The target is the tRNA threonylcarbamoyladenosine biosynthesis protein TsaE from Akkermansiaceae.

Target sequence: MSEWYKIFKNGPVLTHSPEEMRELGRRIGKILMPGEVLGVVGELGAGKTHLTQGVMEGLGSSDAAASPTFSLVHEHTDGRLRACHFDFYRLRDESELFGIGWDEYLDGDAVLIVEWANLFPDALPEETSWLLLEHAGECLRRVSLAPAHGADQ

Starting binder, which served as the first template: SSARWRIMGFMTGREIRERAEELGLIRIFEAESPEELERELRRAAARLSPLELFELSRIINYYGIKLPPDQEAVAVRLEEEYSARAEAAF

The two are predicted to dock like this:
């Protein structure tokens, strides 16, 4: 099991600001393993992009997590692992995903971070780690990992 | 376990488009002002069951991201309101 799952050993993590969301991302990024796939799902304004930016920072990438320049993917090759940021909201349909060589990304050893992953869940492998971002009050956000390694699950 | 259940409650793109059409909600997101958007969303919400209200919150989540900023602000506020009201019913 990936070591970063231990961040969630006591259940969901609360963040109190966008900066704390980025810091959570940095904690994850520092210990990600090759080939991991992260599905990032959340409410409008819940912090998906802040979390992703943190992950890229934790991997050591100097490029900001920004909209992909060509297609539906932004590749970060300057950190400790090759990382590919997808935003499934930008897909017009699932055929566009396969047109950019999605299966080749899945076969590689890059880390894949997929915002709006719920829109095409069948495209993601069974071993995908799912992160759910929710509002939990005024400035509070709740980040949950599924499958969680808690006693109930 | 609760995280997995909540993730399963986020609709796929196909489900969003199909449910929005079935509930007569597509044209609401063509509103020309934040006041029109809010009025039409509240009118729709008043006629929806708690389950349909939850679905409306997910539909707002999807379509709201492409709205102009002043309309997007309405969408964020109402999505949170309707999600909370739907959860309180169950």
């Amino acid at each position: 099991m990936s070591e970063w799952y231990k961040i969630f050993k006591n259940g969901p993590v609360l963040t109190h600001s966008p900066e704390e969301m980025r810091e959570l991302g940095r904690r994850i990024g520092k210990i990600l393993m090759p080939g991991e796939v992260l599905g990032v799902v959340g409410e409008l304004g819940a912090g998906k992009t802040h979390l992703t930016q943190g992950v890229m920072e934790g991997l050591g990438s100097s490029d900001a997590a920004a909209s992909p320049t060509f297609s539906l993917v932004h590749e970060h090759t300057d950190g400790r692992l090759r990382a590919c940021h997808f935003d499934f909201y930008r897909l017009r349909d699932e055929s566009e995903l396969f047109g950019i060589g999605w299966d080749e990304y899945l076969d590689g050893d890059a880390v894949l971070i997929v915002e709006w992953a719920n829109l095409f869940p069948d495209a993601l492998p069974e071993e995908t780690s799912w992160l759910l971002l929710e509002h939990a009050g005024e400035c509070l956000r709740r980040v949950s990992l599924a499958p969680a390694h808690g006693a109930d699950q | 376990s609760s995280a997995r259940w909540r993730i399963m409650g986020f609709m796929t793109g196909r489900e969003i488009r199909e449910r929005a059409e079935e509930l007569g909600l597509i044209r609401i997101f063509e509103a020309e002002s934040p006041e029109e958007l809010e009025r039409e969303l509240r009118r729709a919400a008043a006629r929806l069951s708690p389950l349909e209200l939850f679905e409306l919150s997910r539909i707002i989540n999807y379509y709201g991201i492409k709205l102009p900023p002043d309309q997007e602000a309405v969408a964020v506020r109402l999505e949170e309101e309707y999600s909370a009201r739907a959860e309180a019913a169950f």

Everything said here about structure or binding comes from computation, and none of it has been measured.

The first variant carried N61L + Y62V, neighboring substitutions on helix 5 of the binder. In the template, N61 packed against the target's E43 and W116, while Y62 lay on Y89 and L119 and made a hydrogen bond to Y89 through its own backbone. Predicted affinity decreased sharply, and the template was kept. The model no longer placed either new side chain reliably. A likely reason is lost polarity at 61, since leucine cannot hydrogen-bond through its side chain beside charged E43; valine also gave up the aromatic ring at 62. The pair was not separated.

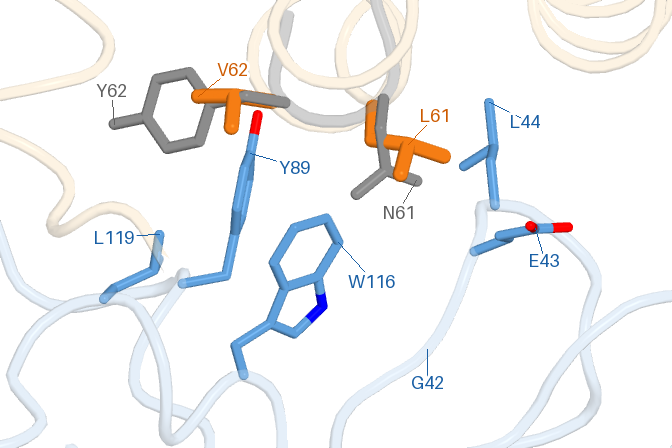
N61L + Y62V laid onto the earlier design's pose, with old side chains gray, new ones orange, and target residues including E43, Y89, W116 and L119 blue. Dashes in these pictures mark polar contacts in a single prediction; the description keeps to bonds found in a majority of the models.

Next came F10G + T12D, in the loop after helix 1. F10 filled a patch formed by the target's V41, G42, N118 and L132, and T12 rested on P121. This variant was a far poorer predicted binder, so neither substitution was carried forward. No dependable placement remained for G10 or D12. Glycine has no side chain to cover the patch F10 had occupied, which probably hurt, though D12 may have contributed by putting a charge near a proline.

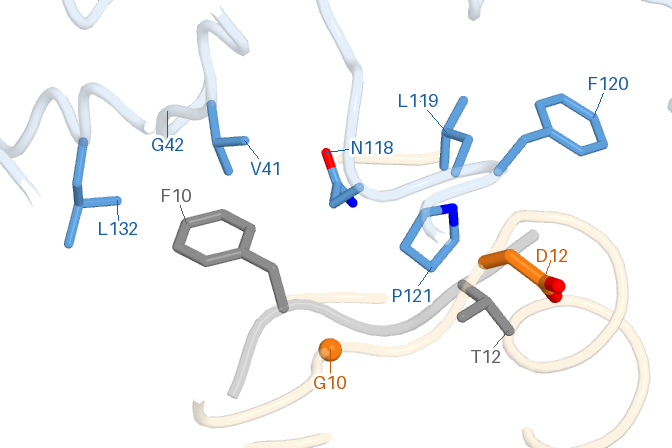
F10G + T12D laid onto the earlier design's pose, near target residues V41, G42, N118, P121 and L132.

V76M + E80Y changed two positions on helix 6. V76 packed on the target's L44, and E80 on H135. The variant was expected to be a much weaker binder, and the template stood. Neither new contact could be read with confidence. Tyrosine lacks the negative charge that E80 held near H135, a histidine that can carry positive charge; that loss may have mattered, but the methionine cannot be cleared.

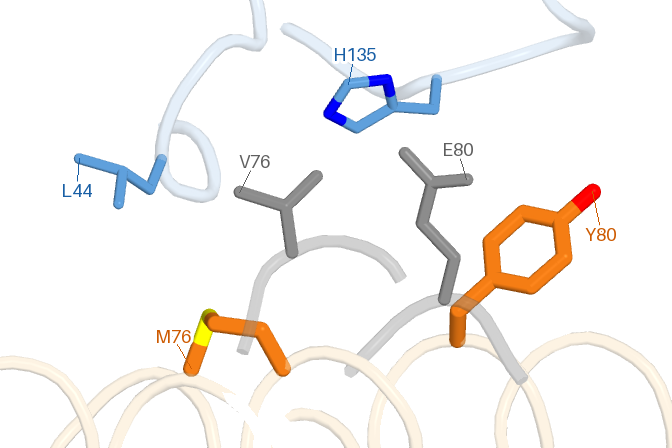
V76M + E80Y on helix 6, beside target residues L44 and H135.

R4N + E72L followed. R4, on helix 1, had no lasting contact with the target, and E72, on helix 6, only grazed L44. Predicted affinity increased by a large margin, and both substitutions entered the template. The new contacts were modest: N4 came just within reach of G150, and L72 grazed L44 much as E72 had. Leucine is a more natural neighbor for L44 than a charged glutamate, but such light contacts do not explain so large a gain, nor show which substitution produced it.

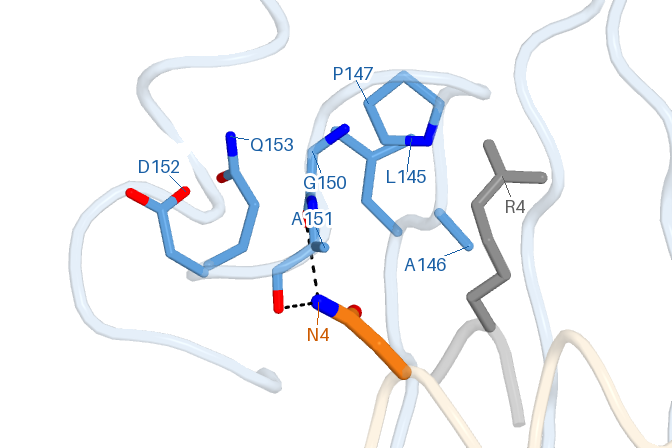
R4N on helix 1, with target residues A146, P147, G150 and D152 among those drawn.

The new asparagine was then changed in N4Q + A75M. N4 had its slight contact with G150, and A75, on helix 6, a similarly slight one with L44. The outcome was a far weaker predicted binder, and the template kept N4 and A75. Both replacements lost a trustworthy position in the model. Glutamine keeps asparagine's chemistry but is longer, and methionine is much bulkier than alanine, so size is the plausible common factor.

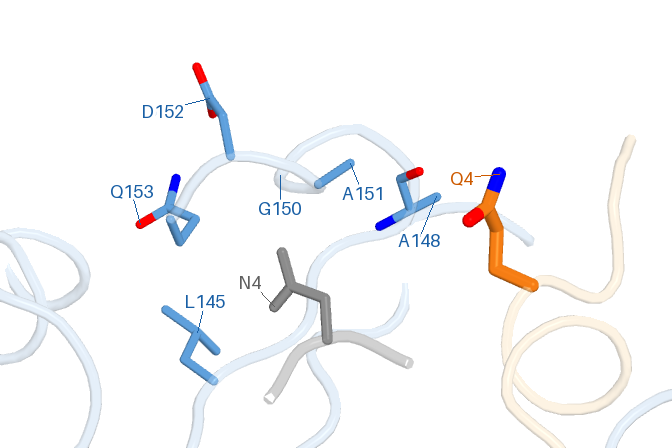
N4Q laid onto the earlier design's pose, near target residues G150, A151 and D152.

Y62W + E80R returned to two earlier positions. Y62 still lay on the target's Y89 and L119, with its backbone hydrogen bond to Y89, and E80 still packed on H135. Predicted affinity decreased greatly; the template was unchanged. The model offered no reliable contacts for W62 or R80. Arginine reverses the charge facing H135, a probable penalty. Tryptophan is aromatic like tyrosine but larger, and its share of the loss is unknown.

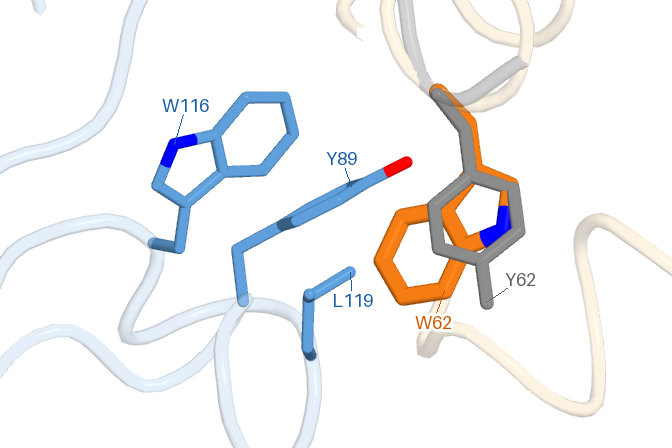
Y62W laid onto the earlier design's pose, beside target residues Y89, W116 and L119.

I65E + E79F touched helices 5 and 6. I65 packed on the target's L44, Y89 and W116. E79 sat close to E43, a like charge, yet also packed on it and used its side chain to hydrogen-bond the backbone of L44. This was a poorer predicted binder, by a plain rather than a drastic margin, and it was set aside. E65 kept Y89 and W116 but lost L44, while F79 kept only its packing on E43. Nearby, N61 exchanged its side-chain hydrogen bond to the backbone of G42 for one to L44 and left W116, and L72 settled onto L44. A charged side chain among largely hydrophobic neighbors is a likely cost at 65.

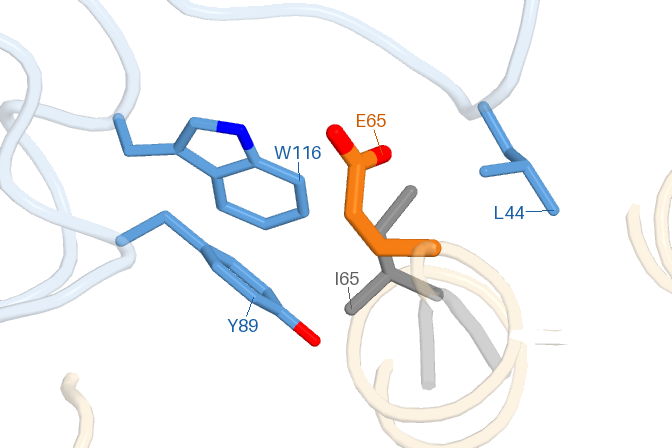
I65E on helix 5, with target residues L44, Y89 and W116.

With E80Q + S83K, helix 6 was altered again. E80 packed on the target's H135, and S83 brushed E43. The variant was expected to bind far more weakly, and the template held. Neither new side chain was placed with confidence. Glutamine is close to glutamate in size but uncharged, which again points to the negative charge near H135. Lysine might have been expected to suit acidic E43, so the contacts do not account for its part.

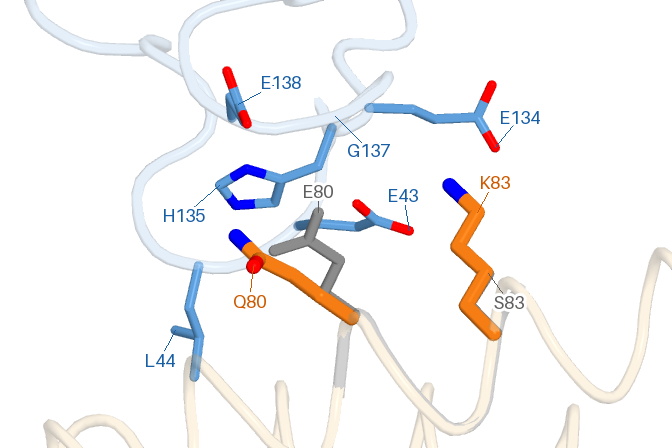
E80Q + S83K laid onto the earlier design's pose, near target residues E43, L44 and H135.

F10G + M11F came back to the loop. F10 covered the target's V41, G42, N118 and L132; M11 made a backbone hydrogen bond to N118. Predicted affinity decreased severely, and both original residues stayed. The contacts at 10 and 11 could no longer be assigned. Losing the large aromatic side chain at 10 is again the simplest inference, with the effect of F11 unresolved.

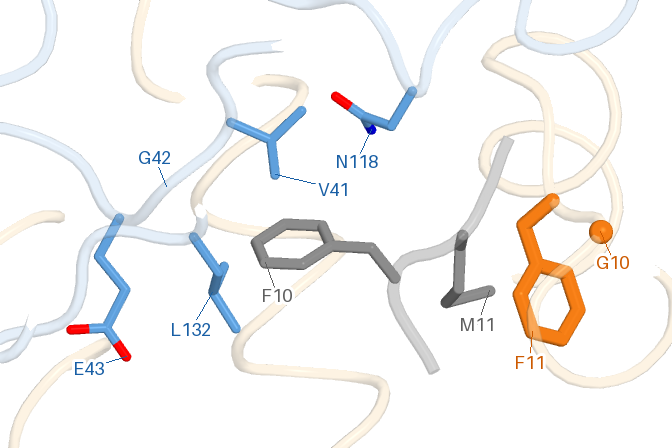
F10G + M11F laid onto the earlier design's pose, beside target residues V41, G42, N118 and L132.

I16Q + R58Y changed helices 2 and 5. I16 lightly touched the target's L119, and R58 had no steady partner. The result was a much poorer predicted binder, and the template did not move. Neither replacement had a clear modelled contact. A polar glutamine in place of isoleucine near L119 may have been unfavorable; what R58Y contributed cannot be told.

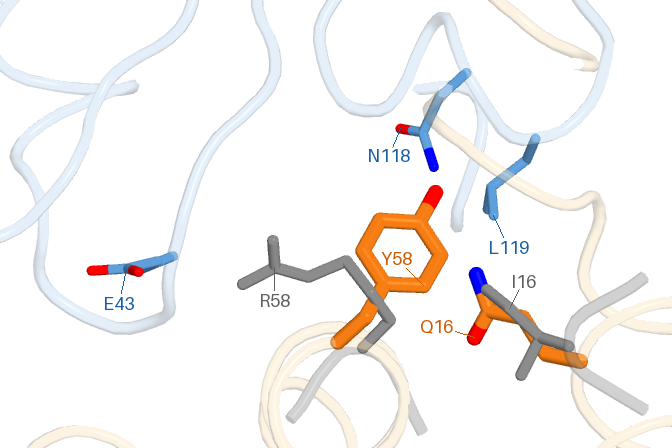
I16Q + R58Y laid onto the earlier design's pose, near target residues E43, N118 and L119.

I7L + F10W made hydrophobic exchanges. I7, on helix 1, grazed the target's A146, while F10 packed on V41, G42, N118 and L132. The variant was a better predicted binder, and both substitutions joined the template. W10 packed on V41, G42 and E43, giving up N118 and L132, whereas L7 lost its light contact. Elsewhere, N4 now packed on A146 and W5 on L132. Tryptophan's larger aromatic surface may have helped, but I7L came with it and the credit cannot be divided.

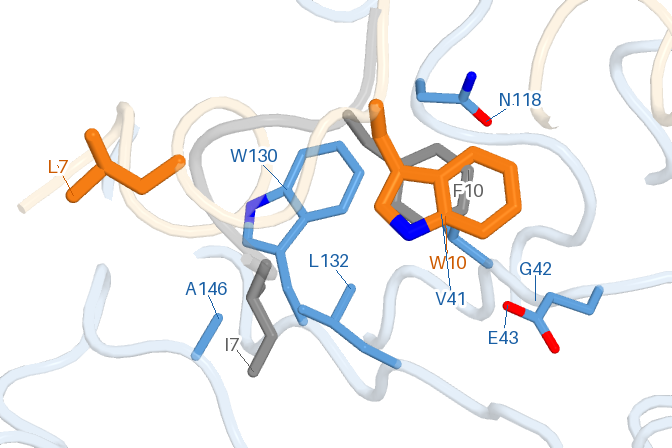
I7L + F10W, with target residues V41, G42, E43, L132 and A146 among those drawn.

W10Y + E79M tested the new tryptophan and a helix 6 acid. W10 packed on the target's V41, G42 and E43; E79 packed on E43 and L44 and hydrogen-bonded the backbone of L44 through its side chain. Predicted affinity decreased by a wide margin, so W10 and E79 remained. Y10 held V41 and G42 but not E43, and M79 still packed on E43 and L44 without the hydrogen bond. N4 also came off A146, and S83 lost a hydrogen bond to E43. Tyrosine's smaller ring and methionine's inability to replace that hydrogen bond are both plausible causes.

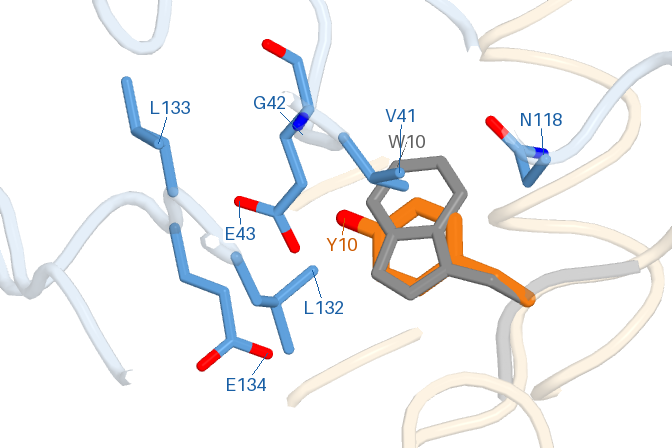
W10Y in the binder loop, near target residues V41, G42, E43 and L132.

A73E + V76I followed on helix 6. A73 had no steady contact with the target, and V76 packed on L44. Predicted affinity was essentially unchanged, and the template was retained. E73 still met nothing, and I76 packed on L44 as valine had. Isoleucine is hydrophobic and only slightly larger, which fits the flat result.

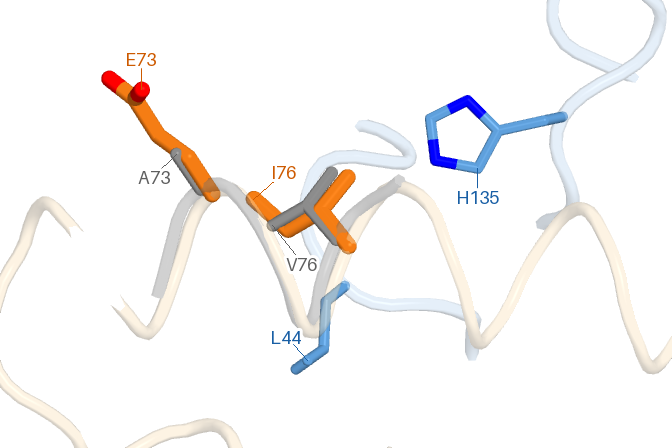
A73E + V76I on helix 6, with target residues L44 and H135.

T12I + V76H paired the loop with helix 6. T12 packed on the target's P121 and V76 on L44. The variant was expected to be a far weaker binder, and the template stayed. Both new side chains lacked a dependable pose. Histidine is more polar than valine and probably less suited to L44; the contacts do not show why I12 should fail near a proline, if it did.

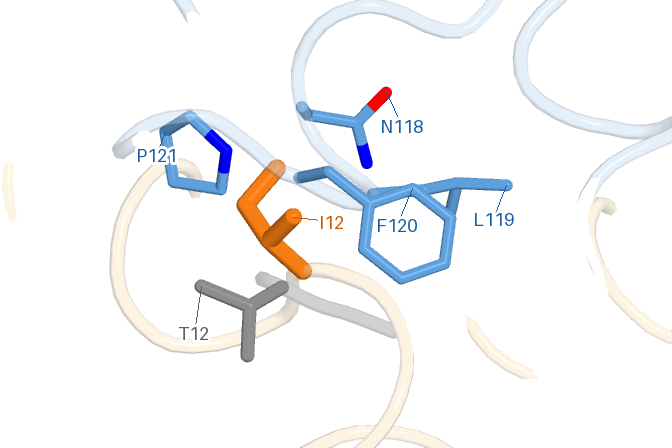
T12I laid onto the earlier design's pose, near target residues N118, L119 and P121.

G13W + N61F placed large aromatics on helices 2 and 5. G13 shared a backbone-to-backbone hydrogen bond with the target's L119. N61 hydrogen-bonded the backbone of G42 through its side chain and packed on W116. This was a drastically poorer predicted binder, and the template was left alone. Neither aromatic gave a confident contact. Tryptophan is very bulky where glycine had no side chain, and phenylalanine cannot make N61's hydrogen bond, so either change could be responsible.

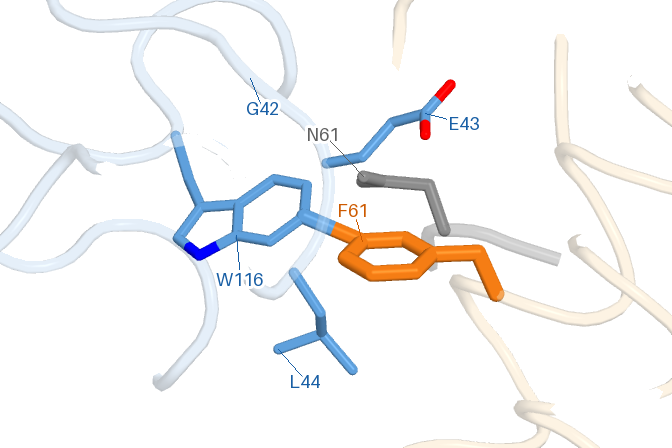
N61F on helix 5, beside target residues G42, E43, L44 and W116.

The best design overall was therefore the template carrying R4N, I7L, F10W and E72L, a far better predicted binder than the starting one.

Final binder: SSANWRLMGWMTGREIRERAEELGLIRIFEAESPEELERELRRAAARLSPLELFELSRIINYYGIKLPPDQLAVAVRLEEEYSARAEAAF

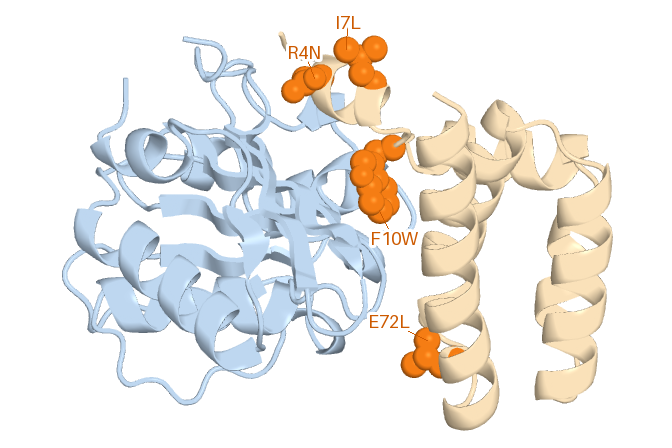
The whole final complex, target pale blue and binder pale orange, with the side chains that differ from the start shown as orange spheres.

Taken together, the predictions favor a binder that keeps a large aromatic at position 10, over the target's V41 and G42. Tryptophan was in the best design, and both variants with glycine fell far behind; tyrosine also did, though alongside E79M. Position 65 favors a hydrophobic side chain against L44, Y89 and W116, and 76 a modest one on L44: valine and isoleucine scored alike, while methionine and histidine appeared only in losing pairs.

Polar groups matter too. N61 is best kept for its side-chain hydrogen bond to G42, and Y62 for its packing on Y89 and L119. E80 is best left acidic near H135, since tyrosine, arginine and glutamine all accompanied large losses. E79 also seems worth keeping despite lying near E43, perhaps because it hydrogen-bonds the backbone of L44. In the loop, T12 and G13 are safest unchanged beside P121 and L119. At position 4, asparagine is favored over the longer glutamine, and at 72 leucine is the better-supported choice, though neither was tested alone.

What to avoid, then, is stripping the aromatic from 10, placing charge at 65, removing the acid at 80, or forcing bulk into 13. Most of these substitutions were made in pairs, so each lesson about a single position remains an inference.